A binder for this site on methylmalonyl-CoA epimerase has to cover a largely greasy patch, where leucines and alanines on helices meet strand and loop residues. Nonpolar side chains must fit it closely, while exposed backbone and nearby glutamates call for polar partners. The binder here is a nanobody, numbered sequentially along its chain rather than by an antibody scheme.

The target sequence is: MDLVQIAQRADDLERATAFYTLLLGSPPVATYEPPGLVFFDLGGVRLLIEHGAPSATVYLRVEDIDAAVAQAREAGTEVASEPHVIFAHADDTLGPRGTDEWQAFIRDSEGNLVGLVEHRPR

The starting nanobody is: QVQLQESGGGSVQAGGSLTLSCAASGYTSSIIRMGWFRQAPGKENEGVAAIKVILGTKTYADSVKGRFTISRDNAKDTVYLRMNSLKPEDTAIYYCASQNYYAKTRDTYDYWGQGTQVTVSS

This is the structural model for those sequences.
């Protein structure tokens, strides 16, 4: 079984498209109007932006969470939670052994939470 | 609306190092991704490295992985290409490019610098 697609709700498709284009550093891979579907690529998983879709919380990998949050804030993005350690990986069960998992949360233009994750060597 | 200025090119012996800089000016808040390209005599233009502005995601051509490092100074809208372990095959004109928020499609770079020559002698 493979994950193929995740959806995010948008009240304003143009605004959400602008937000994710900046955040992800890529334009949509496809847009359909009608019925109003915008697709982004999350490394092989489709991110669907759609009016009325139920949202999922997505977590995006970053190499430097402090820099990513600083850049997002400079671009006007709301930071819902500052970077902090949530877990220390003693084995490989949930992430790379010997790393601390740092997480932050931002809010997209539509109010959805988006997680940012860095695995930082101890 | 965006101007890109490369610097740092020159001549170096094989095994040496150079760092290229690319300063962006103008409507730089629209930039979502910056990249380095190169064109050797008689060859097609090829992508070397790219960095996404907000999340900092980096990509490299296979031929330069482990030898070249792309980085960005967000405060100065400047991207760098640190080139180590240089080979004669790296001889080319190196171009900086930016992809902007209003880019039409994926993999399209909107603005290009004039290029800087890198020459690696045996």
């Amino acid at each position: 079984m493979d994950l193929v697609q995740i959806a995010q709700r948008a009240d304003d498709l143009e605004r959400a498209t602008a937000f994710y284009t900046l955040l992800l550093g890529s334009p949509p891979v496809a847009t359909y109007e009608p019925p109003g579907l915008v697709f982004f690529d999350l490394g092989g998983v489709r991110l669907l932006i759609e009016h009325g879709a139920p949202s999922a919380t997505v977590y995006l990998r970053v190499e430097d969470i402090d820099a990513a949050v600083a850049q997002a804030r400079e671009a006007g993005t709301e930071v819902a939670s500052e970077p902090h350690v949530i877990f220390a990986h003693a084995d490989d069960t949930l992430g790379p052994r010997g790393t601390d998992e740092w997480q932050a949360f931002i809010r997209d233009s539509e109010g959805n939470l988006v997680g940012l994750v860095e695995h930082r060597p101890r | 609306q965006v101007q890109l200025q490369e610097s740092g090119g020159g001549s170096v012996q094989a095994g040496g190092s150079l760092t290229l800089s690319c300063a962006a000016s103008g409507y730089t808040s629209s930039i979502i991704r910056m990249g380095w390209f190169r064109q050797a005599p008689g060859k097609e233009n090829e992508g070397v490295a790219a960095i996404k502005v907000i999340l900092g995601t980096k990509t490299y051509a296979d031929s330069v992985k482990g030898r070249f490092t792309i980085s960005r100074d967000n405060a100065k809208d400047t991207v760098y290409l640190r080139m180590n372990s240089l080979k004669p095959e790296d001889t080319a004109i190196y171009y900086c490019a930016s992809q902007n928020y209003y880019a039409k499609t994926r993999d399209t770079y909107d603005y290009w610098g004039q290029g800087t020559q890198v020459t690696v002698s045996s």

All structures and effects on binding described here come from computer prediction, not from experiment. Each trial is compared with the working design, the best one so far.

The first trial combines R33Q in CDR1 with T105D in CDR3. Arg33 only grazes the target's Gly25, and Thr105 its Pro27. Predicted binding is improved, and both changes are kept. The new residues remain peripheral, while the binder's Lys52 trades hydrogen bonds to the target's Leu24 backbone and Ser26 for one to the Gly25 backbone. These contacts do not clearly explain the gain.

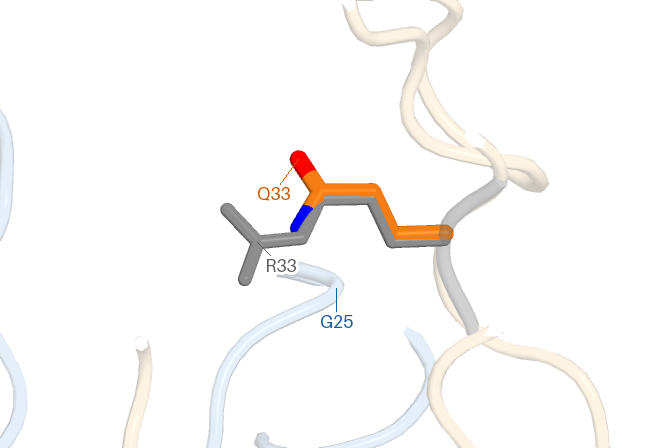
R33Q beside Gly25, with the old side chain gray, the new one orange and target residues blue. Each close-up shows one of several predicted models, with close polar atoms joined by dashes; the text counts only contacts that most of the models share.

L55F alters a CDR2 leucine that rests against the target's Leu23, Leu60 and Val62. The variant is a far poorer predicted binder. No reliable pose emerges, so its contacts cannot be read, but a rigid aromatic ring may be too bulky for this recess.

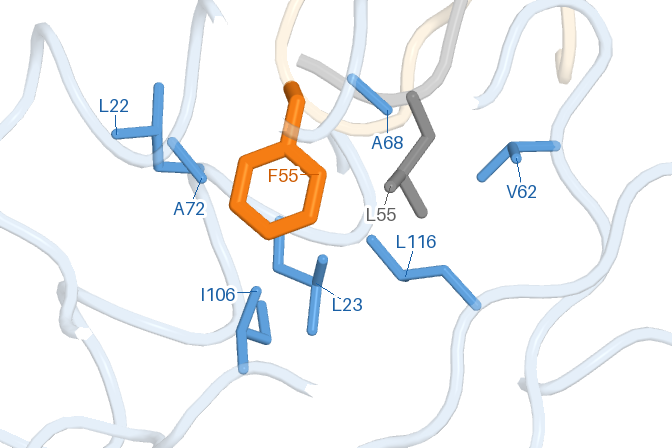
L55F with the target's Leu22, Leu23, Val62 and Leu116.

Next door, I54L replaces an isoleucine lying across the target's Leu22, Leu23, Gln71 and Ala72. Computed binding goes down sharply. Leu54 misses Leu22, and the binder's Lys58 loses its salt bridge to the target's Glu63. Since the two side chains are isomers, the position of the branch probably matters.

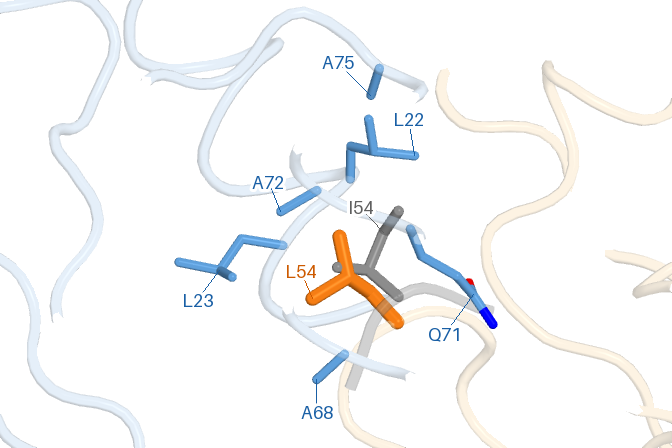
I54L among the target's Leu22, Leu23, Gln71 and Ala72.

In CDR3, A103P changes an alanine that just brushes the target's Pro27. This is predicted to be advantageous and joins the working design. Pro103 settles against the target's Ala18, the binder's Tyr101 gains Ala18 and Thr21, and Lys52 recovers its bond to Ser26. Proline restricts the backbone and may hold the loop against this helix.

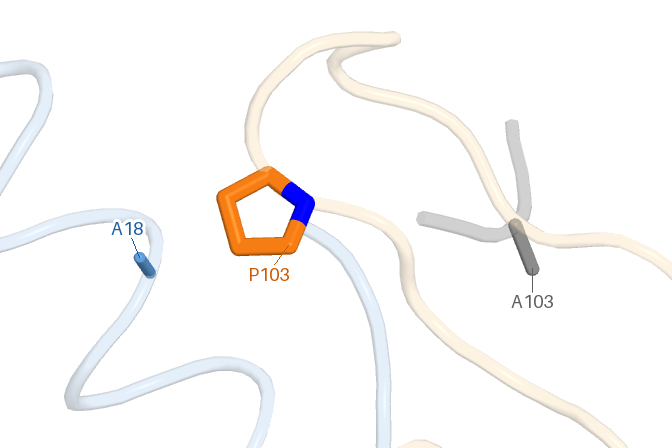
A103P near the target's Ala18, with the old binder laid onto the new pose.

I31W and I32S come together in CDR1. Ile31 skims the target's Leu22, while Ile32 covers Leu22, Gly25 and Ser26. Predicted binding is greatly reduced. Trp31 adds no real contact, and Ser32 retains only Leu22. Lost nonpolar coverage is a plausible cause, though the tryptophan may contribute.

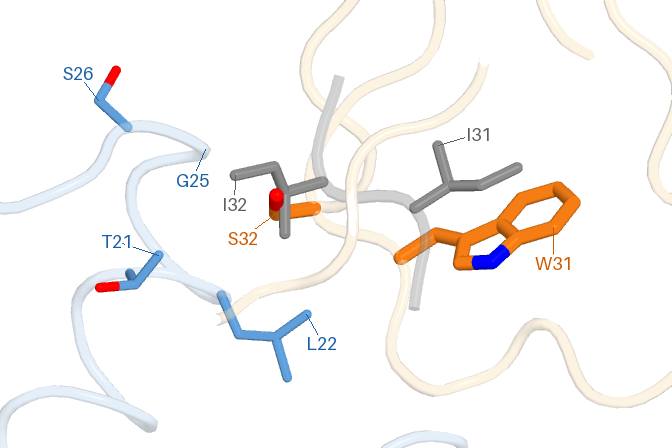
I31W and I32S with the target's Thr21, Leu22, Gly25 and Ser26.

The next trial pairs I32M, at that same isoleucine, with R106N, which replaces a CDR3 arginine salt-bridged to the target's Glu14. The result is expected to be a much weaker binder. Met32 reaches the target's Thr21 but leaves Ser26, and neutral Asn106 finds no lasting partner. Either the altered packing or the missing charge pair could be responsible.

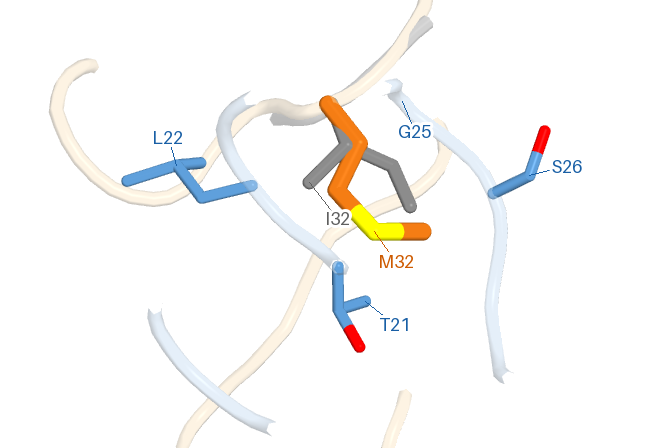
I32M with the target's Thr21, Leu22, Gly25 and Ser26.

I32V shortens Ile32, while K52Y replaces the CDR2 lysine that hydrogen-bonds to the target's Gly25 backbone and Ser26. Computed binding falls steeply. Val32 loses Ser26, and Tyr52 leans on Leu24 and Gly25 without those hydrogen bonds. The ring may be a poor substitute for a flexible amine, but the two changes cannot be separated.

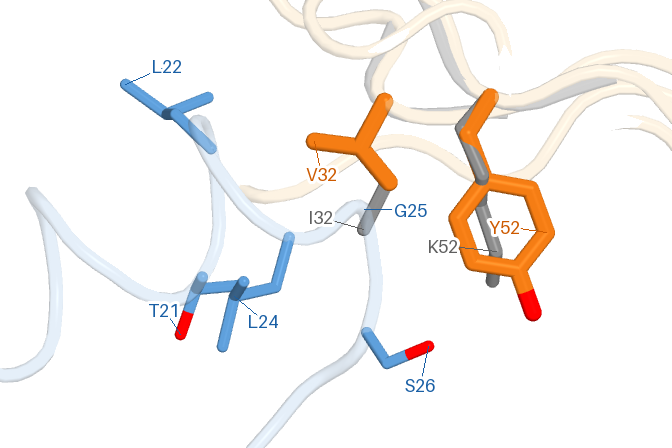
I32V and K52Y with the target's Leu22, Leu24, Gly25 and Ser26.

D107E lengthens a CDR3 aspartate that has no lasting contact with the target. Predicted binding is essentially unchanged, and Asp107 stays. The glutamate keeps the charge and likewise finds no partner.

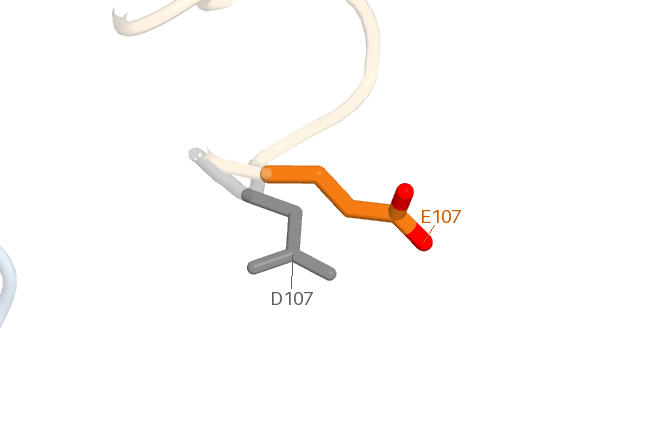
D107E, with no target residue close enough to be drawn.

K52H and I54K change both the lysine at the target's Gly25 and Ser26 and the isoleucine spanning its Leu22, Leu23, Gln71 and Ala72. Together they are predicted to be severely damaging. The pose is too uncertain to interpret. Histidine has less reach than lysine, and a charge among leucines is costly, so either could be at fault.

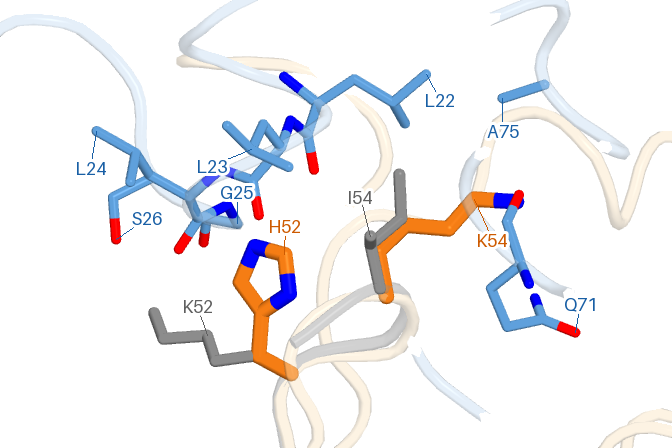
K52H and I54K laid onto the earlier design's pose, near the target's Leu22, Leu23, Gly25 and Gln71.

L55T puts a small polar residue where leucine meets the target's Leu23, Leu60 and Val62. Predicted binding drops a long way. Thr55 keeps only Val62 of these and forms a backbone hydrogen bond with Glu63, while the binder's Ile54 leaves Gln71 and Ala72. Threonine probably underfills the recess, letting the loop shift.

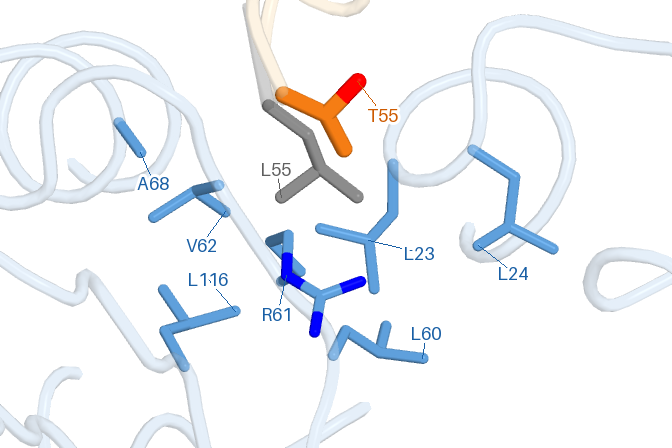
L55T with the target's Leu23, Leu60 and Val62.

Q99D acidifies a CDR3 glutamine in light contact with the target's Gly25 and Pro27. This variant is a much poorer predicted binder. Asp99 has no steady contact, the binder's Pro103 leaves the target's Ala18, and its Thr108 leaves Pro27. A short, charged side chain may unsettle the loop.

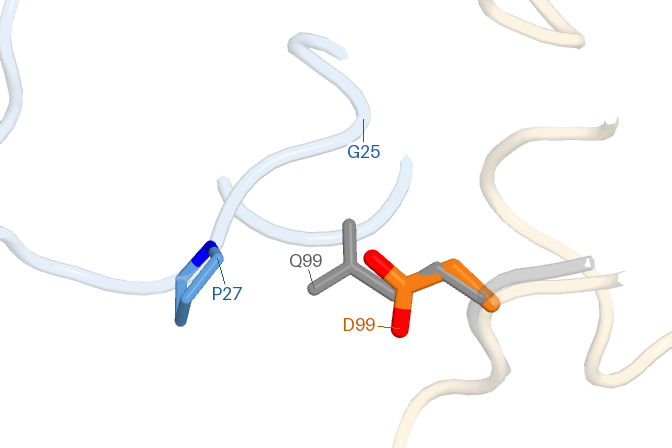
Q99D near the target's Gly25 and Pro27.

With L55M, the leucine against the target's Leu23, Leu60 and Val62 becomes an unbranched methionine. Computed binding goes down, though less than with phenylalanine or threonine. Met55 keeps those partners and adds Leu24 and the backbone bond to Glu63, but the binder's Ile54 loses Ala72 and Lys58 loses Glu63. Methionine seems to supply suitable chemistry in a less suitable shape.

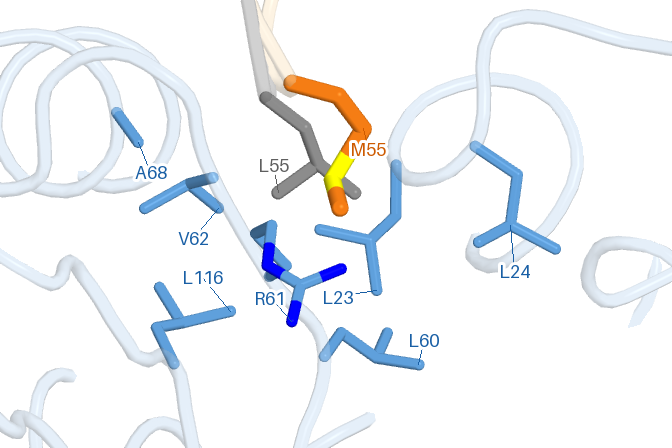
L55M with the target's Leu23, Leu24, Leu60 and Val62.

I31V and V53I swap similar residues at the rim, where Ile31 grazes the target's Leu22 and Val53 its Gln71. The pair is predicted to be tolerated, without a gain, and is not kept. Val31 drifts out of contact and Ile53 still only grazes Gln71, suggesting that neither position bears much load.

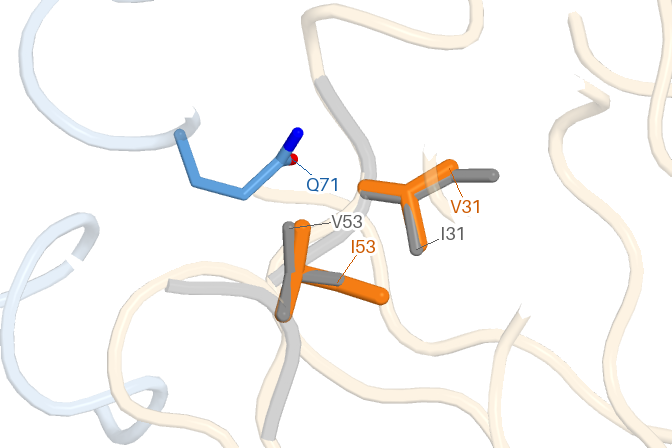
I31V and V53I, with the target's Gln71.

Q99L revisits the glutamine near the target's Gly25 and Pro27, along with Y109K at a CDR3 tyrosine that makes no steady contact. The variant is expected to be a stronger binder and becomes the working design. Leu99 touches as lightly as before, and Lys109 has no partner. The binder's Lys52 switches its backbone bond from Gly25 to Leu24, and Pro103 leaves Ala18. The contacts offer no clear explanation, and neither change can be credited alone.

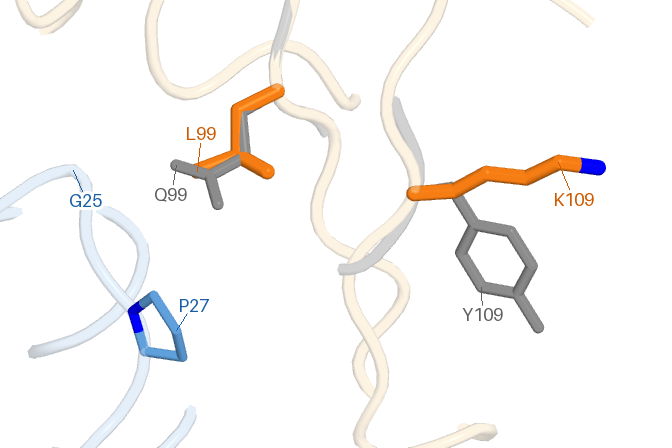
Q99L and Y109K, with the target's Gly25 and Pro27.

L55P is tried with R106N. Leu55 now rests on the target's Leu23 and Val62, and Arg106 pairs with Glu14. Predicted binding is strongly reduced. Pro55 moves to Leu24 and makes the backbone bond with Glu63, Asn106 merely brushes Thr17, and the salt bridges from positions 58 and 106 disappear. Lost packing and lost charge pairing may both contribute.

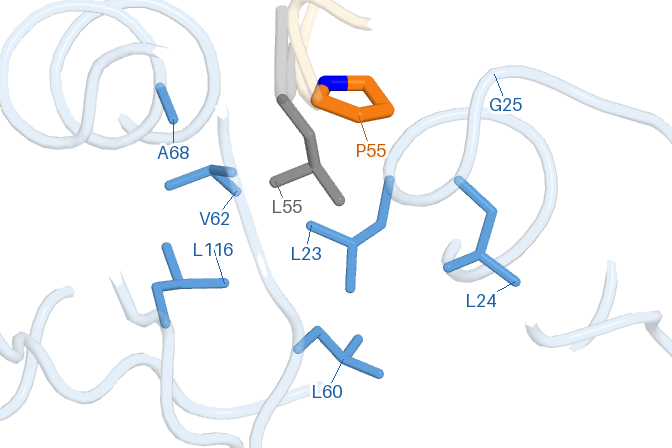
L55P with the target's Leu23, Leu24 and Val62.

V53Y enlarges the valine skimming the target's Gln71, while Y101S shrinks the CDR3 tyrosine covering its Ala18, Thr21 and Leu22. This is a poorer predicted binder. Tyr53 remains marginal, and Ser101 only grazes Thr21. Losing the ring from the helix is the likelier cause, although it is not tested alone.

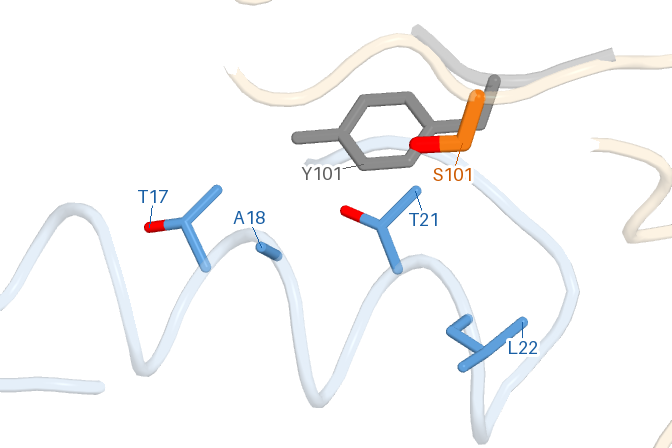
Y101S with the target's Ala18, Thr21 and Leu22.

V53H changes only that valine beside the target's Gln71. Computed binding stays about level, so Val53 remains. His53 hydrogen-bonds to Gln71, but a bond at the rim may simply replace one to water.

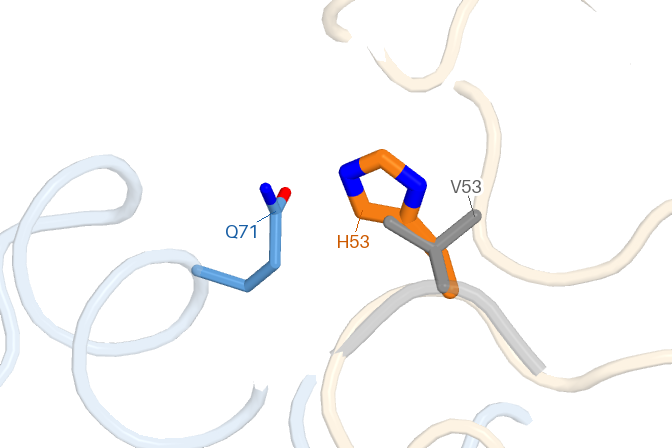
V53H with the target's Gln71.

The best design overall carries R33Q, T105D, A103P, Q99L and Y109K. It is a far better predicted binder than the start, with a confidently modelled interface.

Its sequence is: QVQLQESGGGSVQAGGSLTLSCAASGYTSSIIQMGWFRQAPGKENEGVAAIKVILGTKTYADSVKGRFTISRDNAKDTVYLRMNSLKPEDTAIYYCASLNYYPKDRDTKDYWGQGTQVTVSS

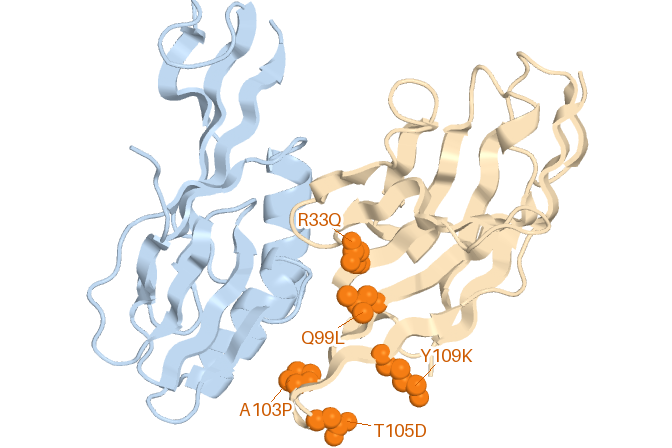
The final complex, with the target pale blue, the binder pale orange and side chains that differ from the start as orange spheres.

The predictions favor a closely fitted aliphatic core: Ile54 across the target's Leu22, Leu23, Gln71 and Ala72, and Leu55 against Leu23 and Val62. Ile32 over Leu22 and Gly25, and the Tyr101 ring along Ala18, Thr21 and Leu22, also appear worth keeping, though both were altered only in combination.

Around this core, the models favor lysine at binder position 52 for the target's Leu24 backbone and Ser26, and positive charges at 58 and 106 for Glu63 and Glu14. The binder's Asn74 hydrogen-bonds to Gln71, and Thr108 rests on Pro27. Predicted gains come from the margins, including proline at 103, while positions 53 and 107 accept some variation. The predictions argue against reshaping 54 or 55, even conservatively, against aspartate at 99, and against trading well-fitted packing for an extra hydrogen bond.